Target, a prohead protease from Bacillaceae: MNINSLILSTLGDVGVPVSFLNYTGSDQTYITFFEYDQGALLEADDEEVSTVYYIQVDVYSPGNYLNLVNQVKQKMKQAGFKKNAETEMYENDTKLFHKVLRFYFISETEE

Starting nanobody, numbered sequentially along its chain: QVQLQESGGGLVQAGGSLRLSCTTSGFTSSIVILSWFRQAPGEEREFVGAINVRSGRTYYADSVKGRFTISRDNAKNTFYLQMNSLKTEDTAVYYCAAISFYGDSGPFNFPTFYWGQGTQVTVSS

This is the structural model for those sequences.
């Protein structure tokens, strides 16, 4: 499973840049993401049966981004991600609102 | 105090190899992602590659895939970027960067991106 490719395709049409780890362009509204943990949901003897991916999606904007945040939540839900946490902060250095969304995704890794 | 120190940069002829090191210290939480970026003069900083520290999963920019490899020496808190088949377009200042969670505030920690100071890599034709 290439979880980063799944996230990129899931968020590919939200209308702002989506970047792995860090955004280096000039747009003021953008999204970054990364996997912050990985664990086994179920394991039998010497083989992992399921993998849980923990994903953080960060949405940045200088203004109102409620519609964008809701779109991200819906796109991720439609792709099979489950939201497990969210919070919001203001980045004083860059003057951007920052929404932190955490999801998990369960994938079968059985062979 | 969190520190990231790159080393191993220098002058190398095209087609040659170079190994960069990133030594990490002062992190109070585990590093989640260790990554390499590069920046040529007058250009924006560009993603090179990353490793998820817990899973070992690696990611590379298409421009370096198959030529560059990220690895780790857990005993020394050191990460490496092995660069093979170097091209003149690989000339840049290379930065290591880490994502780690800062403090324990509220329902979950916030990720913080920490940068090294950079090491120059120059590839001559």
């Amino acid at each position: 499973m290439n979880i980063n490719s799944l996230i990129l395709s899931t968020l590919g049409d939200v209308g702002v840049p989506v970047s792995f780890l860090n955004y280096t362009g000039s747009d003021q509204t953008y999204i970054t993401f990364f996997e912050y943990d990985q664990g086994a949901l179920l394991e039998a003897d010497d083989e992992e049966v399921s993998t849980v991916y923990y994903i953080q999606v960060d949405v940045y904007s200088p203004g109102n981004y409620l519609n964008l945040v809701n779109q991200v939540k819906q796109k991720m839900k439609q792709a099979g991600f489950k939201k497990n946490a969210e919070t919001e902060m203001y980045e004083n250095d860059t003057k951007l609102f920052h929404k932190v969304l955490r999801f998990y995704f369960i994938s079968e890794t059985e062979e | 105090q969190v520190q990231l120190q790159e080393s191993g940069g220098g002058l190398v002829q095209a087609g040659g190899s170079l190994r960069l090191s990133c030594t990490t210290s002062g992190f109070t939480s585990s590093i989640v992602i260790l990554s390499w970026f590069r920046q040529a003069p007058g250009e924006e900083r560009e993603f090179v590659g990353a490793i998820n520290v817990r899973s070992g999963r690696t990611y590379y920019a298409d421009s370096v895939k198959g030529r560059f490899t990220i690895s780790r020496d857990n005993a020394k808190n050191t990460f490496y970027l092995q660069m093979n088949s170097l091209k003149t377009e690989d000339t840049a200042v290379y930065y290591c960067a880490a994502i780690s969670f800062y403090g324990d505030s509220g329902p979950f920690n916030f990720p913080t991106f920490y940068w090294g100071q950079g090491t120059q890599v120059t590839v001559s034709s």

All structures and binding effects described here are computed, and none has been measured.

## Variant 1: Val32→Ala

With Val32→Ala in CDR1, the nanobody is predicted to bind worse. Val32 rests against target Tyr36, and alanine probably falls short of that ring. This is an inference, since the variant cannot be placed reliably on the target. The starting design remains the current lead.

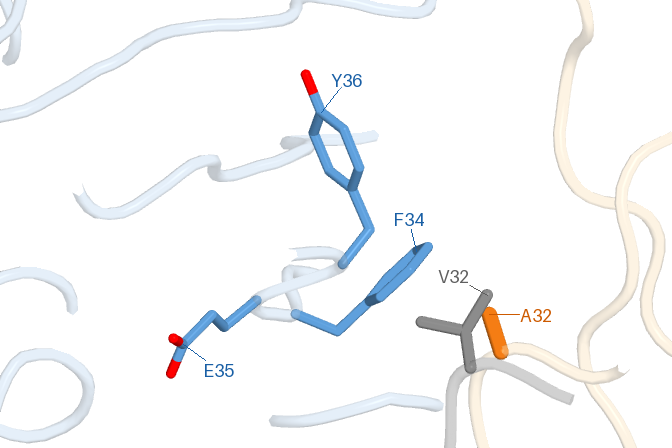
Val32→Ala beside target Phe34, Glu35 and Tyr36, with the old side chain gray, the new one orange and target residues blue. Here and below, any dashes link polar atoms that lie close in one sampled model; the text follows the consensus of the predictions, so the two can differ.

## Variant 2: Pro111→His

Pro111→His in CDR3 has a positive predicted effect. Proline lies against target Phe34 and Gln56. Histidine keeps the Phe34 contact and hydrogen-bonds to Gln56, so a polar ring seems to suit this partly aromatic, partly polar spot. Although binder Ala50 loses target Phe20 and binder Phe110 loses target Val100, this becomes the current lead.

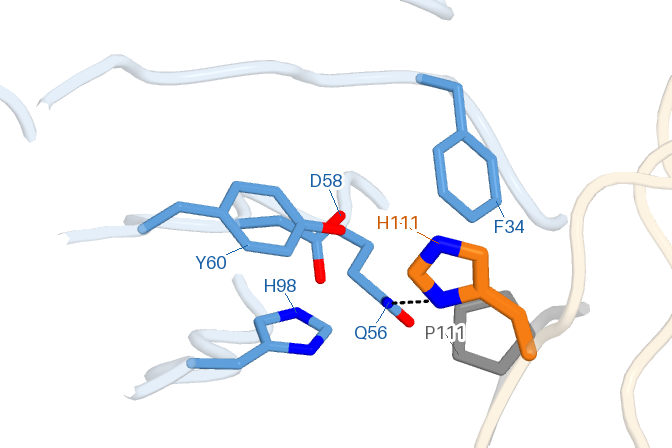
Pro111→His among target Phe34, Gln56, Asp58, Tyr60 and His98.

## Variant 3: Asn109→Asp and His111→Pro

Combining Asn109→Asp and His111→Pro in CDR3 gives a variant predicted to bind worse, with no dependable bound structure. The reversion removes histidine's hydrogen bond to target Gln56, which could explain the loss by itself. Binder Asn109 only grazes target Gln56 and Arg102, and the aspartate's own effect cannot be separated out.

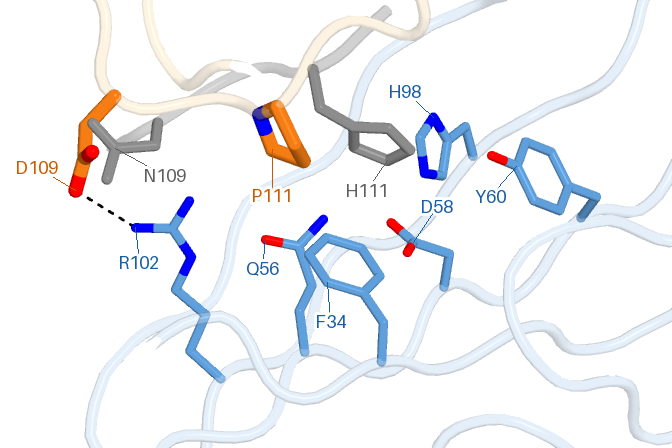
Asn109→Asp and His111→Pro near target Phe34, Gln56, Asp58 and Arg102.

## Variant 4: Arg57→Gln

The predicted effect of Arg57→Gln in CDR2 is roughly neutral. Arginine forms a salt bridge with target Glu35, hydrogen-bonds to Gln38 and leans on Tyr53, while glutamine finds no lasting partner. The contacts don't explain why this costs so little, though exposed polar interactions often gain little over contact with water. The current lead keeps Arg57.

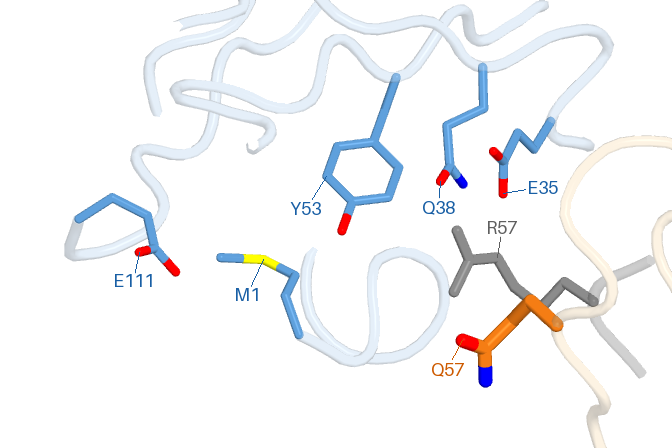
Arg57→Gln with target Glu35, Gln38 and Tyr53.

## Variant 5: Tyr59→Phe and Asn109→Asp

Tyr59→Phe in CDR2 and Asn109→Asp in CDR3 together have a negative predicted effect. Tyr59 touches target Asn4 and Phe20 and hydrogen-bonds to Glu35, and phenylalanine lacks the hydroxyl for that bond. That is a plausible cause, but the variant's placement is uncertain, and the new charge at binder position 109 may also contribute.

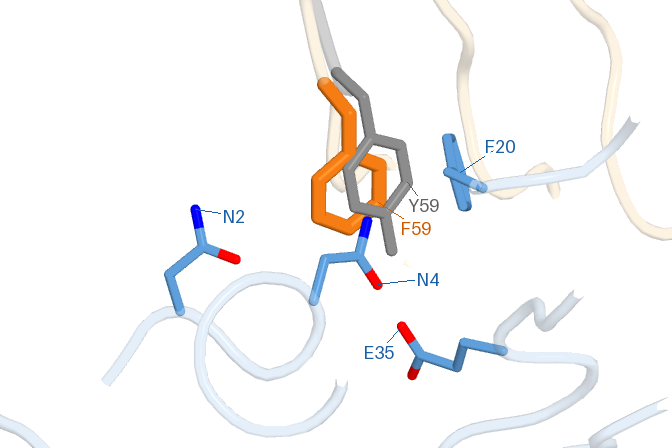
Tyr59→Phe beside target Asn2, Asn4, Phe20 and Glu35.

## Variant 6: Ser35→Leu

The CDR1 mutant Ser35→Leu is predicted to bind much worse. Serine makes only glancing contact with target Leu21, and no credible complex emerges with leucine. The larger side chain may crowd the interface or disturb the nanobody's own packing. A nearby hydrophobic target residue does not guarantee room for another.

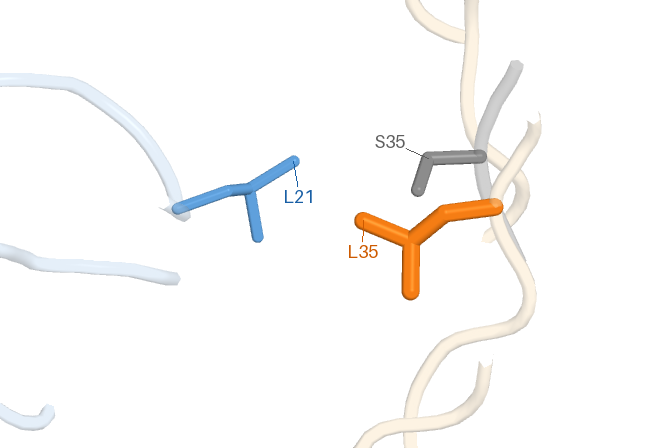
Ser35→Leu next to target Leu21.

## Variant 7: Ile33→Val

For Ile33→Val in CDR1, the predicted effect is positive, and the variant becomes the current lead. Valine keeps isoleucine's contact with target Leu21 using one carbon fewer, while binder Ala50 regains target Phe20. The smaller side chain may let the neighboring surfaces settle closer together.

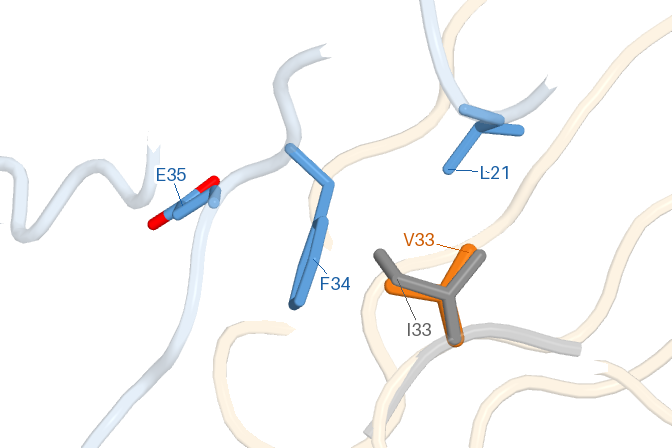
Ile33→Val with target Leu21, Phe34 and Glu35.

## Variant 8: Val33→Trp and Phe113→Ser

Carrying Val33→Trp in CDR1 and Phe113→Ser in CDR3, the nanobody is predicted to bind worse. Tryptophan reaches beyond target Leu21 to Phe20 and Phe34 and hydrogen-bonds to the Glu35 backbone. Serine trades phenylalanine's packing against target Leu21 and Asn22 for a hydrogen bond to Asn22.

Elsewhere, binder Tyr59 gains target Asn2, and target Leu21 gains binder Ile99 but loses binder Phe47. Binder Asn52 and Tyr59 both lose their hydrogen bonds to target Glu35. The bulky indole may win its contacts at its neighbors' expense, although removing the Phe113 ring could matter as much.

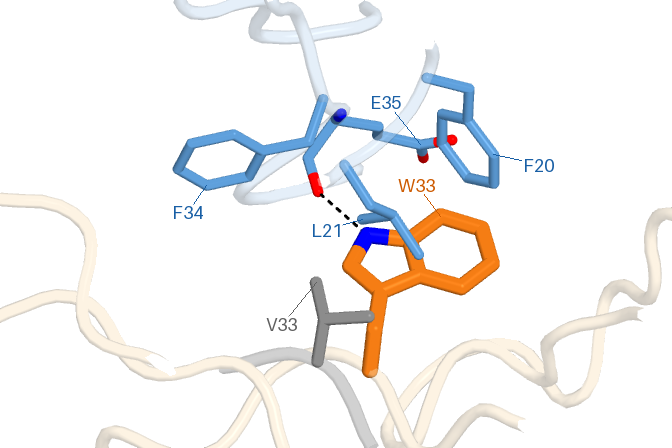
Val33→Trp among target Phe20, Leu21, Phe34 and Glu35.

## Variant 9: Tyr59→Ile

On its own, Tyr59→Ile in CDR2 has a negative predicted effect. Isoleucine still touches target Asn4 and Phe20, but the hydrogen bond to Glu35 disappears. Hydrophobic contact alone seems insufficient here, which points to a role for tyrosine's hydroxyl and perhaps the ring that positions it.

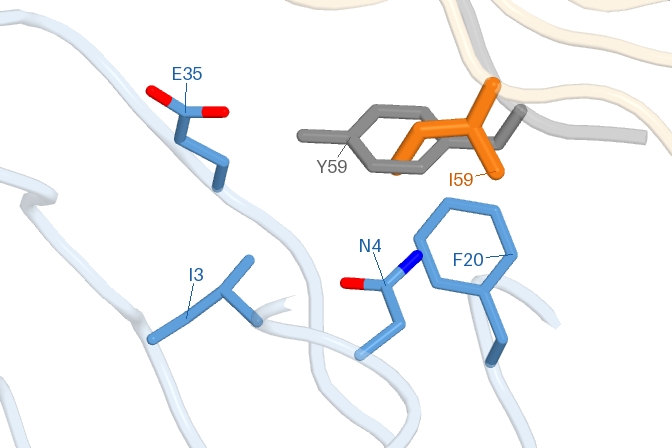
Tyr59→Ile near target Ile3, Asn4, Phe20 and Glu35.

## Variant 10: Tyr59→Arg and Asn109→Glu

The predicted effect of Tyr59→Arg in CDR2 plus Asn109→Glu in CDR3 is strongly negative. On paper, the new charges complement target Glu35, which bonds to Tyr59, and target Arg102, which Asn109 brushes. Yet no reliable binding arrangement results. Flexible arginine may be a poor substitute for tyrosine's ring, but neither mutation can be singled out.

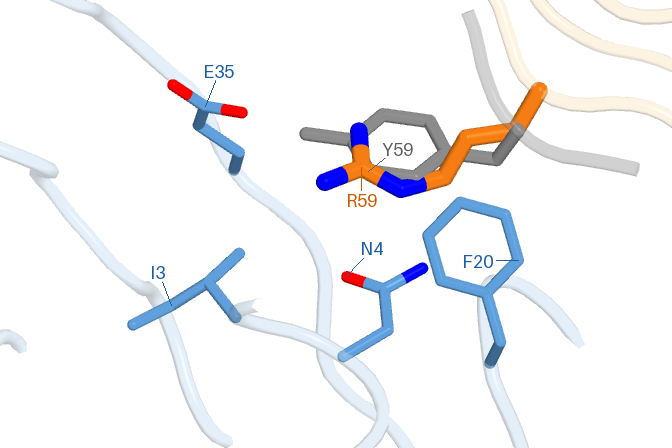
Tyr59→Arg with target Ile3, Asn4, Phe20 and Glu35.

## Variant 11: Phe108→Leu

Phe108→Leu in CDR3 leaves predicted binding about the same. Phenylalanine spans target Ala85, Thr87, Val100 and Arg102, whereas leucine retains only Arg102. A smaller hydrophobic side chain apparently suffices, which the shrinking footprint would not suggest. Phe108 stays in the current lead.

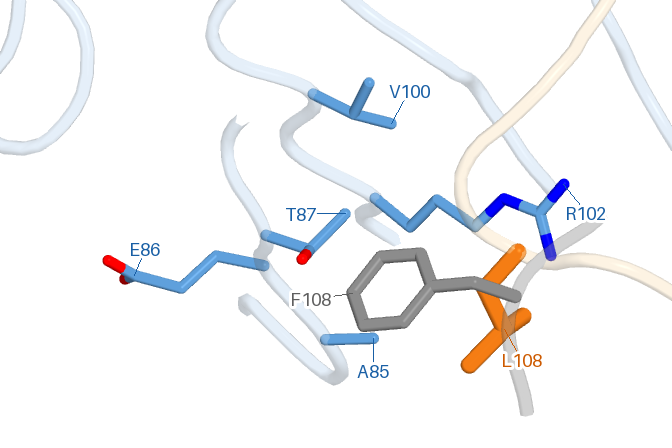
Phe108→Leu beside target Ala85, Glu86, Thr87, Val100 and Arg102.

## Variant 12: Ala50→Leu

Ala50→Leu in CDR2 yields a variant predicted to bind far worse. Alanine's methyl group already meets target Phe20, so leucine's extra bulk probably has nowhere to go. The modelled complex is too uncertain to confirm a clash.

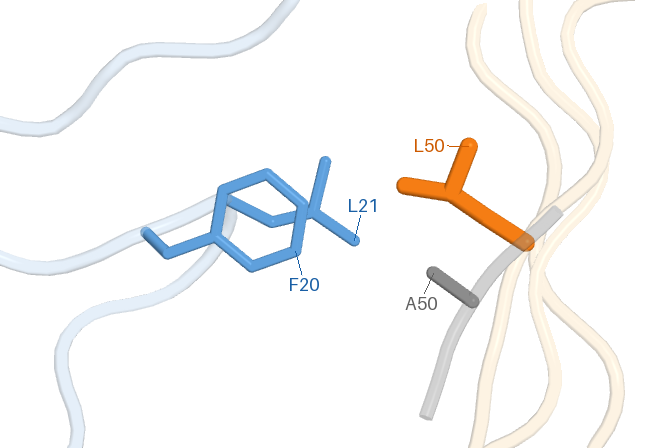
Ala50→Leu next to target Phe20 and Leu21.

## Variant 13: Ile99→Leu and Phe101→Trp

With Ile99→Leu and Phe101→Trp, both in CDR3, the nanobody is predicted to bind better, and both enter the current lead. Their partners are unchanged: target Phe34 for position 99, and target Phe34 and Tyr36 for position 101. Binder Tyr59 picks up target Ile3, while binder Phe113 loses target Leu21. A broader ring and different branching may fit the aromatic patch more closely, but the credit belongs to the pair.

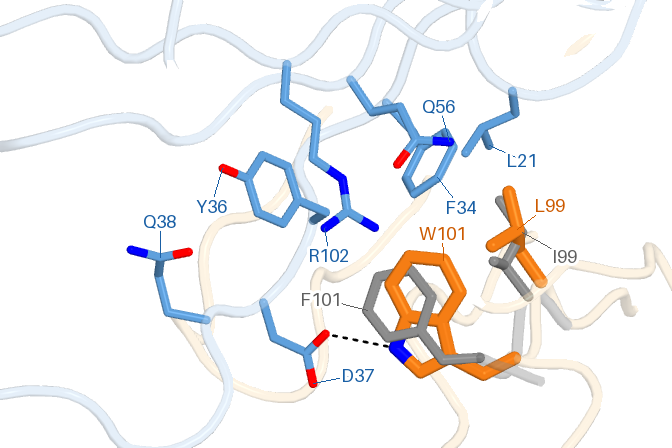
Ile99→Leu and Phe101→Trp near target Leu21, Phe34, Tyr36 and Gln56.

## Variant 14: Leu99→Tyr and Phe113→Ser

Leu99→Tyr and Phe113→Ser in CDR3 have a large negative predicted effect. In the current lead, Leu99 meets target Phe34 and Phe113 meets target Asn22, but the variant has no trustworthy placement. Tyrosine may be too large or polar, and serine may remove useful packing. Both variants containing Ser113 fare worse, though neither tests it alone.

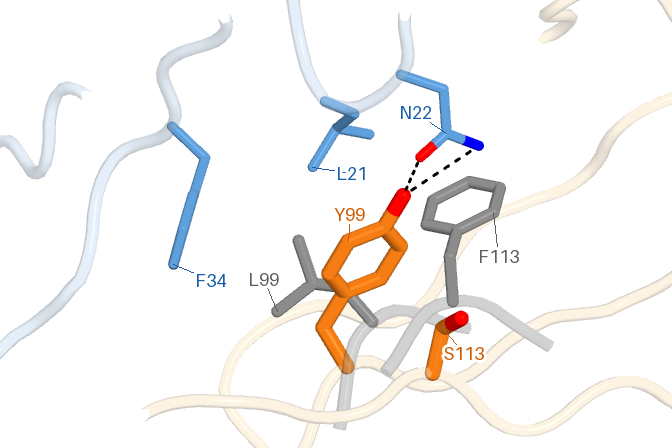
Leu99→Tyr and Phe113→Ser with target Leu21, Asn22 and Phe34.

## Variant 15: Asn52→Val

Predicted binding is essentially unchanged by Asn52→Val in CDR2. Valine still lies against target Glu35 but cannot make asparagine's hydrogen bond to its backbone. A backbone hydrogen bond between binder framework Arg45 and target Thr24 also goes. These bonds appear dispensable or compensated for, and the current lead stays as it is.

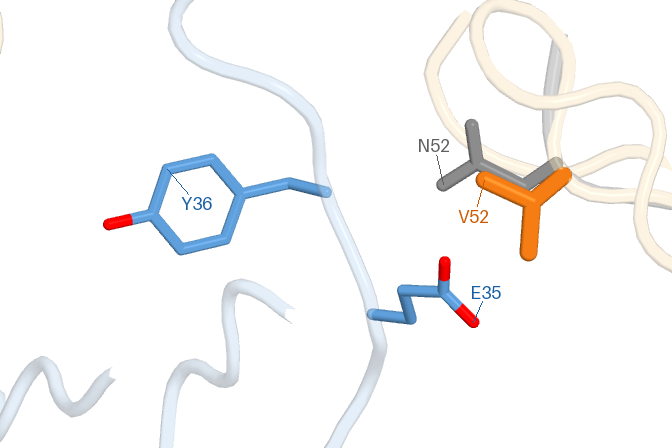
Asn52→Val beside target Glu35 and Tyr36.

## Variant 16: Asn52→Val and Ser55→Gly

When Asn52→Val is joined by Ser55→Gly in CDR2, the predicted effect is positive, making this the current lead. Valine again rests on target Glu35 without the backbone bond. Glycine gives up serine's hydrogen bond to Glu35 and only skims target Gln38.

Binder Arg57, Tyr59 and Leu99 gain packing with target Gln38, Asn2 and Leu21, respectively, while binder Arg45 loses target Thr24 and Tyr59 loses target Phe20. Since Val52 alone is neutral, Gly55 makes the difference in this background, possibly by letting the loop turn more easily.

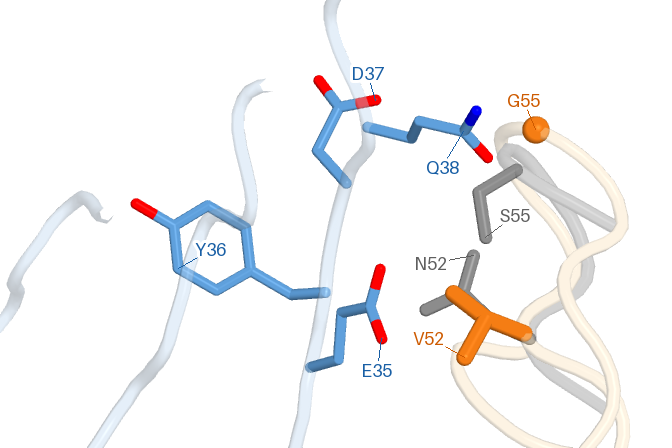
Asn52→Val and Ser55→Gly along target Glu35, Tyr36, Asp37 and Gln38.

## Variant 17: Val33→Leu and Phe108→Gly

The variant with Val33→Leu in CDR1 and Phe108→Gly in CDR3 is predicted to bind much worse. Leucine keeps target Leu21 and adds Phe34, but glycine retains none of phenylalanine's contacts with target Ala85, Glu86, Thr87 and Val100. Binder Phe37, Ala50 and Tyr59 also lose target Leu21, Phe20 and Asn2, respectively. Uncovering the patch under position 108 and crowding at position 33 are both plausible causes.

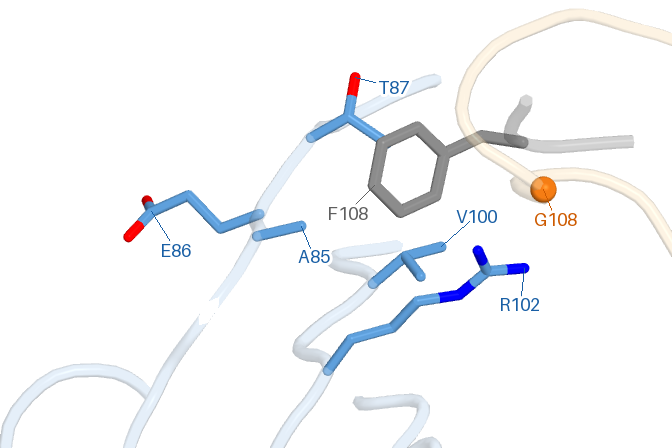
Phe108→Gly with target Ala85, Glu86, Thr87, Val100 and Arg102.

## The resulting design

Variant 16 is the best overall and is predicted to bind far better than the starting nanobody, with a confidently modelled interface. It carries Ile33→Val, Asn52→Val, Ser55→Gly, Ile99→Leu, Phe101→Trp and Pro111→His.

Final sequence: QVQLQESGGGLVQAGGSLRLSCTTSGFTSSIVVLSWFRQAPGEEREFVGAIVVRGGRTYYADSVKGRFTISRDNAKNTFYLQMNSLKTEDTAVYYCAALSWYGDSGPFNFHTFYWGQGTQVTVSS

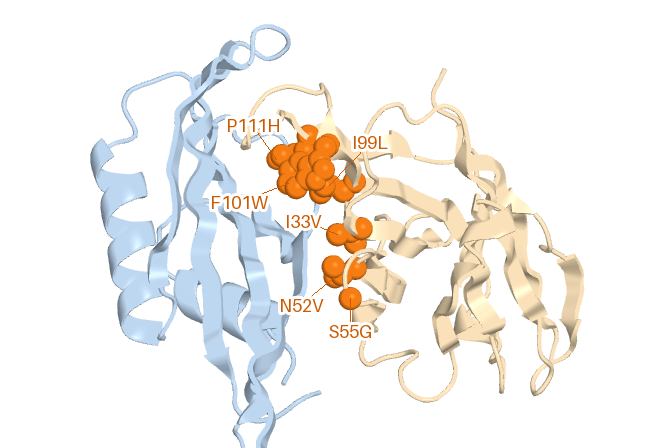
The whole final complex, with the target pale blue, the binder pale orange and side chains that differ from the start as orange spheres.

## What this target wants from a binder

The predictions favor close hydrophobic cover of target Phe34 and Tyr36, which share a strand. Binder Val32, Leu99 and Trp101 supply it. Beside them, a polar ring is preferred to proline at position 111: histidine touches target Phe34 and hydrogen-bonds to target Gln56 when introduced, and to Asp58 in the final model.

Around target Phe20 and Leu21, small binder side chains are favored, namely Val33, Ser35 and Ala50, accompanied by the rings of framework Phe37 and Phe47 and of CDR3 Phe113. Binder Phe108 and Phe110 cover the target strand from Ala85 to Met89. Position 108 appears to need some hydrophobic bulk, with leucine doing about as well as phenylalanine.

At the acidic patch, the predictions favor binder Tyr59 with its hydrogen bond to target Glu35, along with binder Gly55 paired with Val52. Binder Arg54 forms a salt bridge with target Asp37, and Arg57 with target Glu35 and Glu110, although Arg54 is never varied and glutamine is tolerated at 57.

The single mutations to avoid, by these predictions, are leucine at binder position 35 or 50, alanine at 32 and isoleucine at 59. Large residues at 33, tyrosine at 99, acidic residues at 109, glycine at 108 and serine at 113 are also suspect, but that evidence comes only from paired mutations.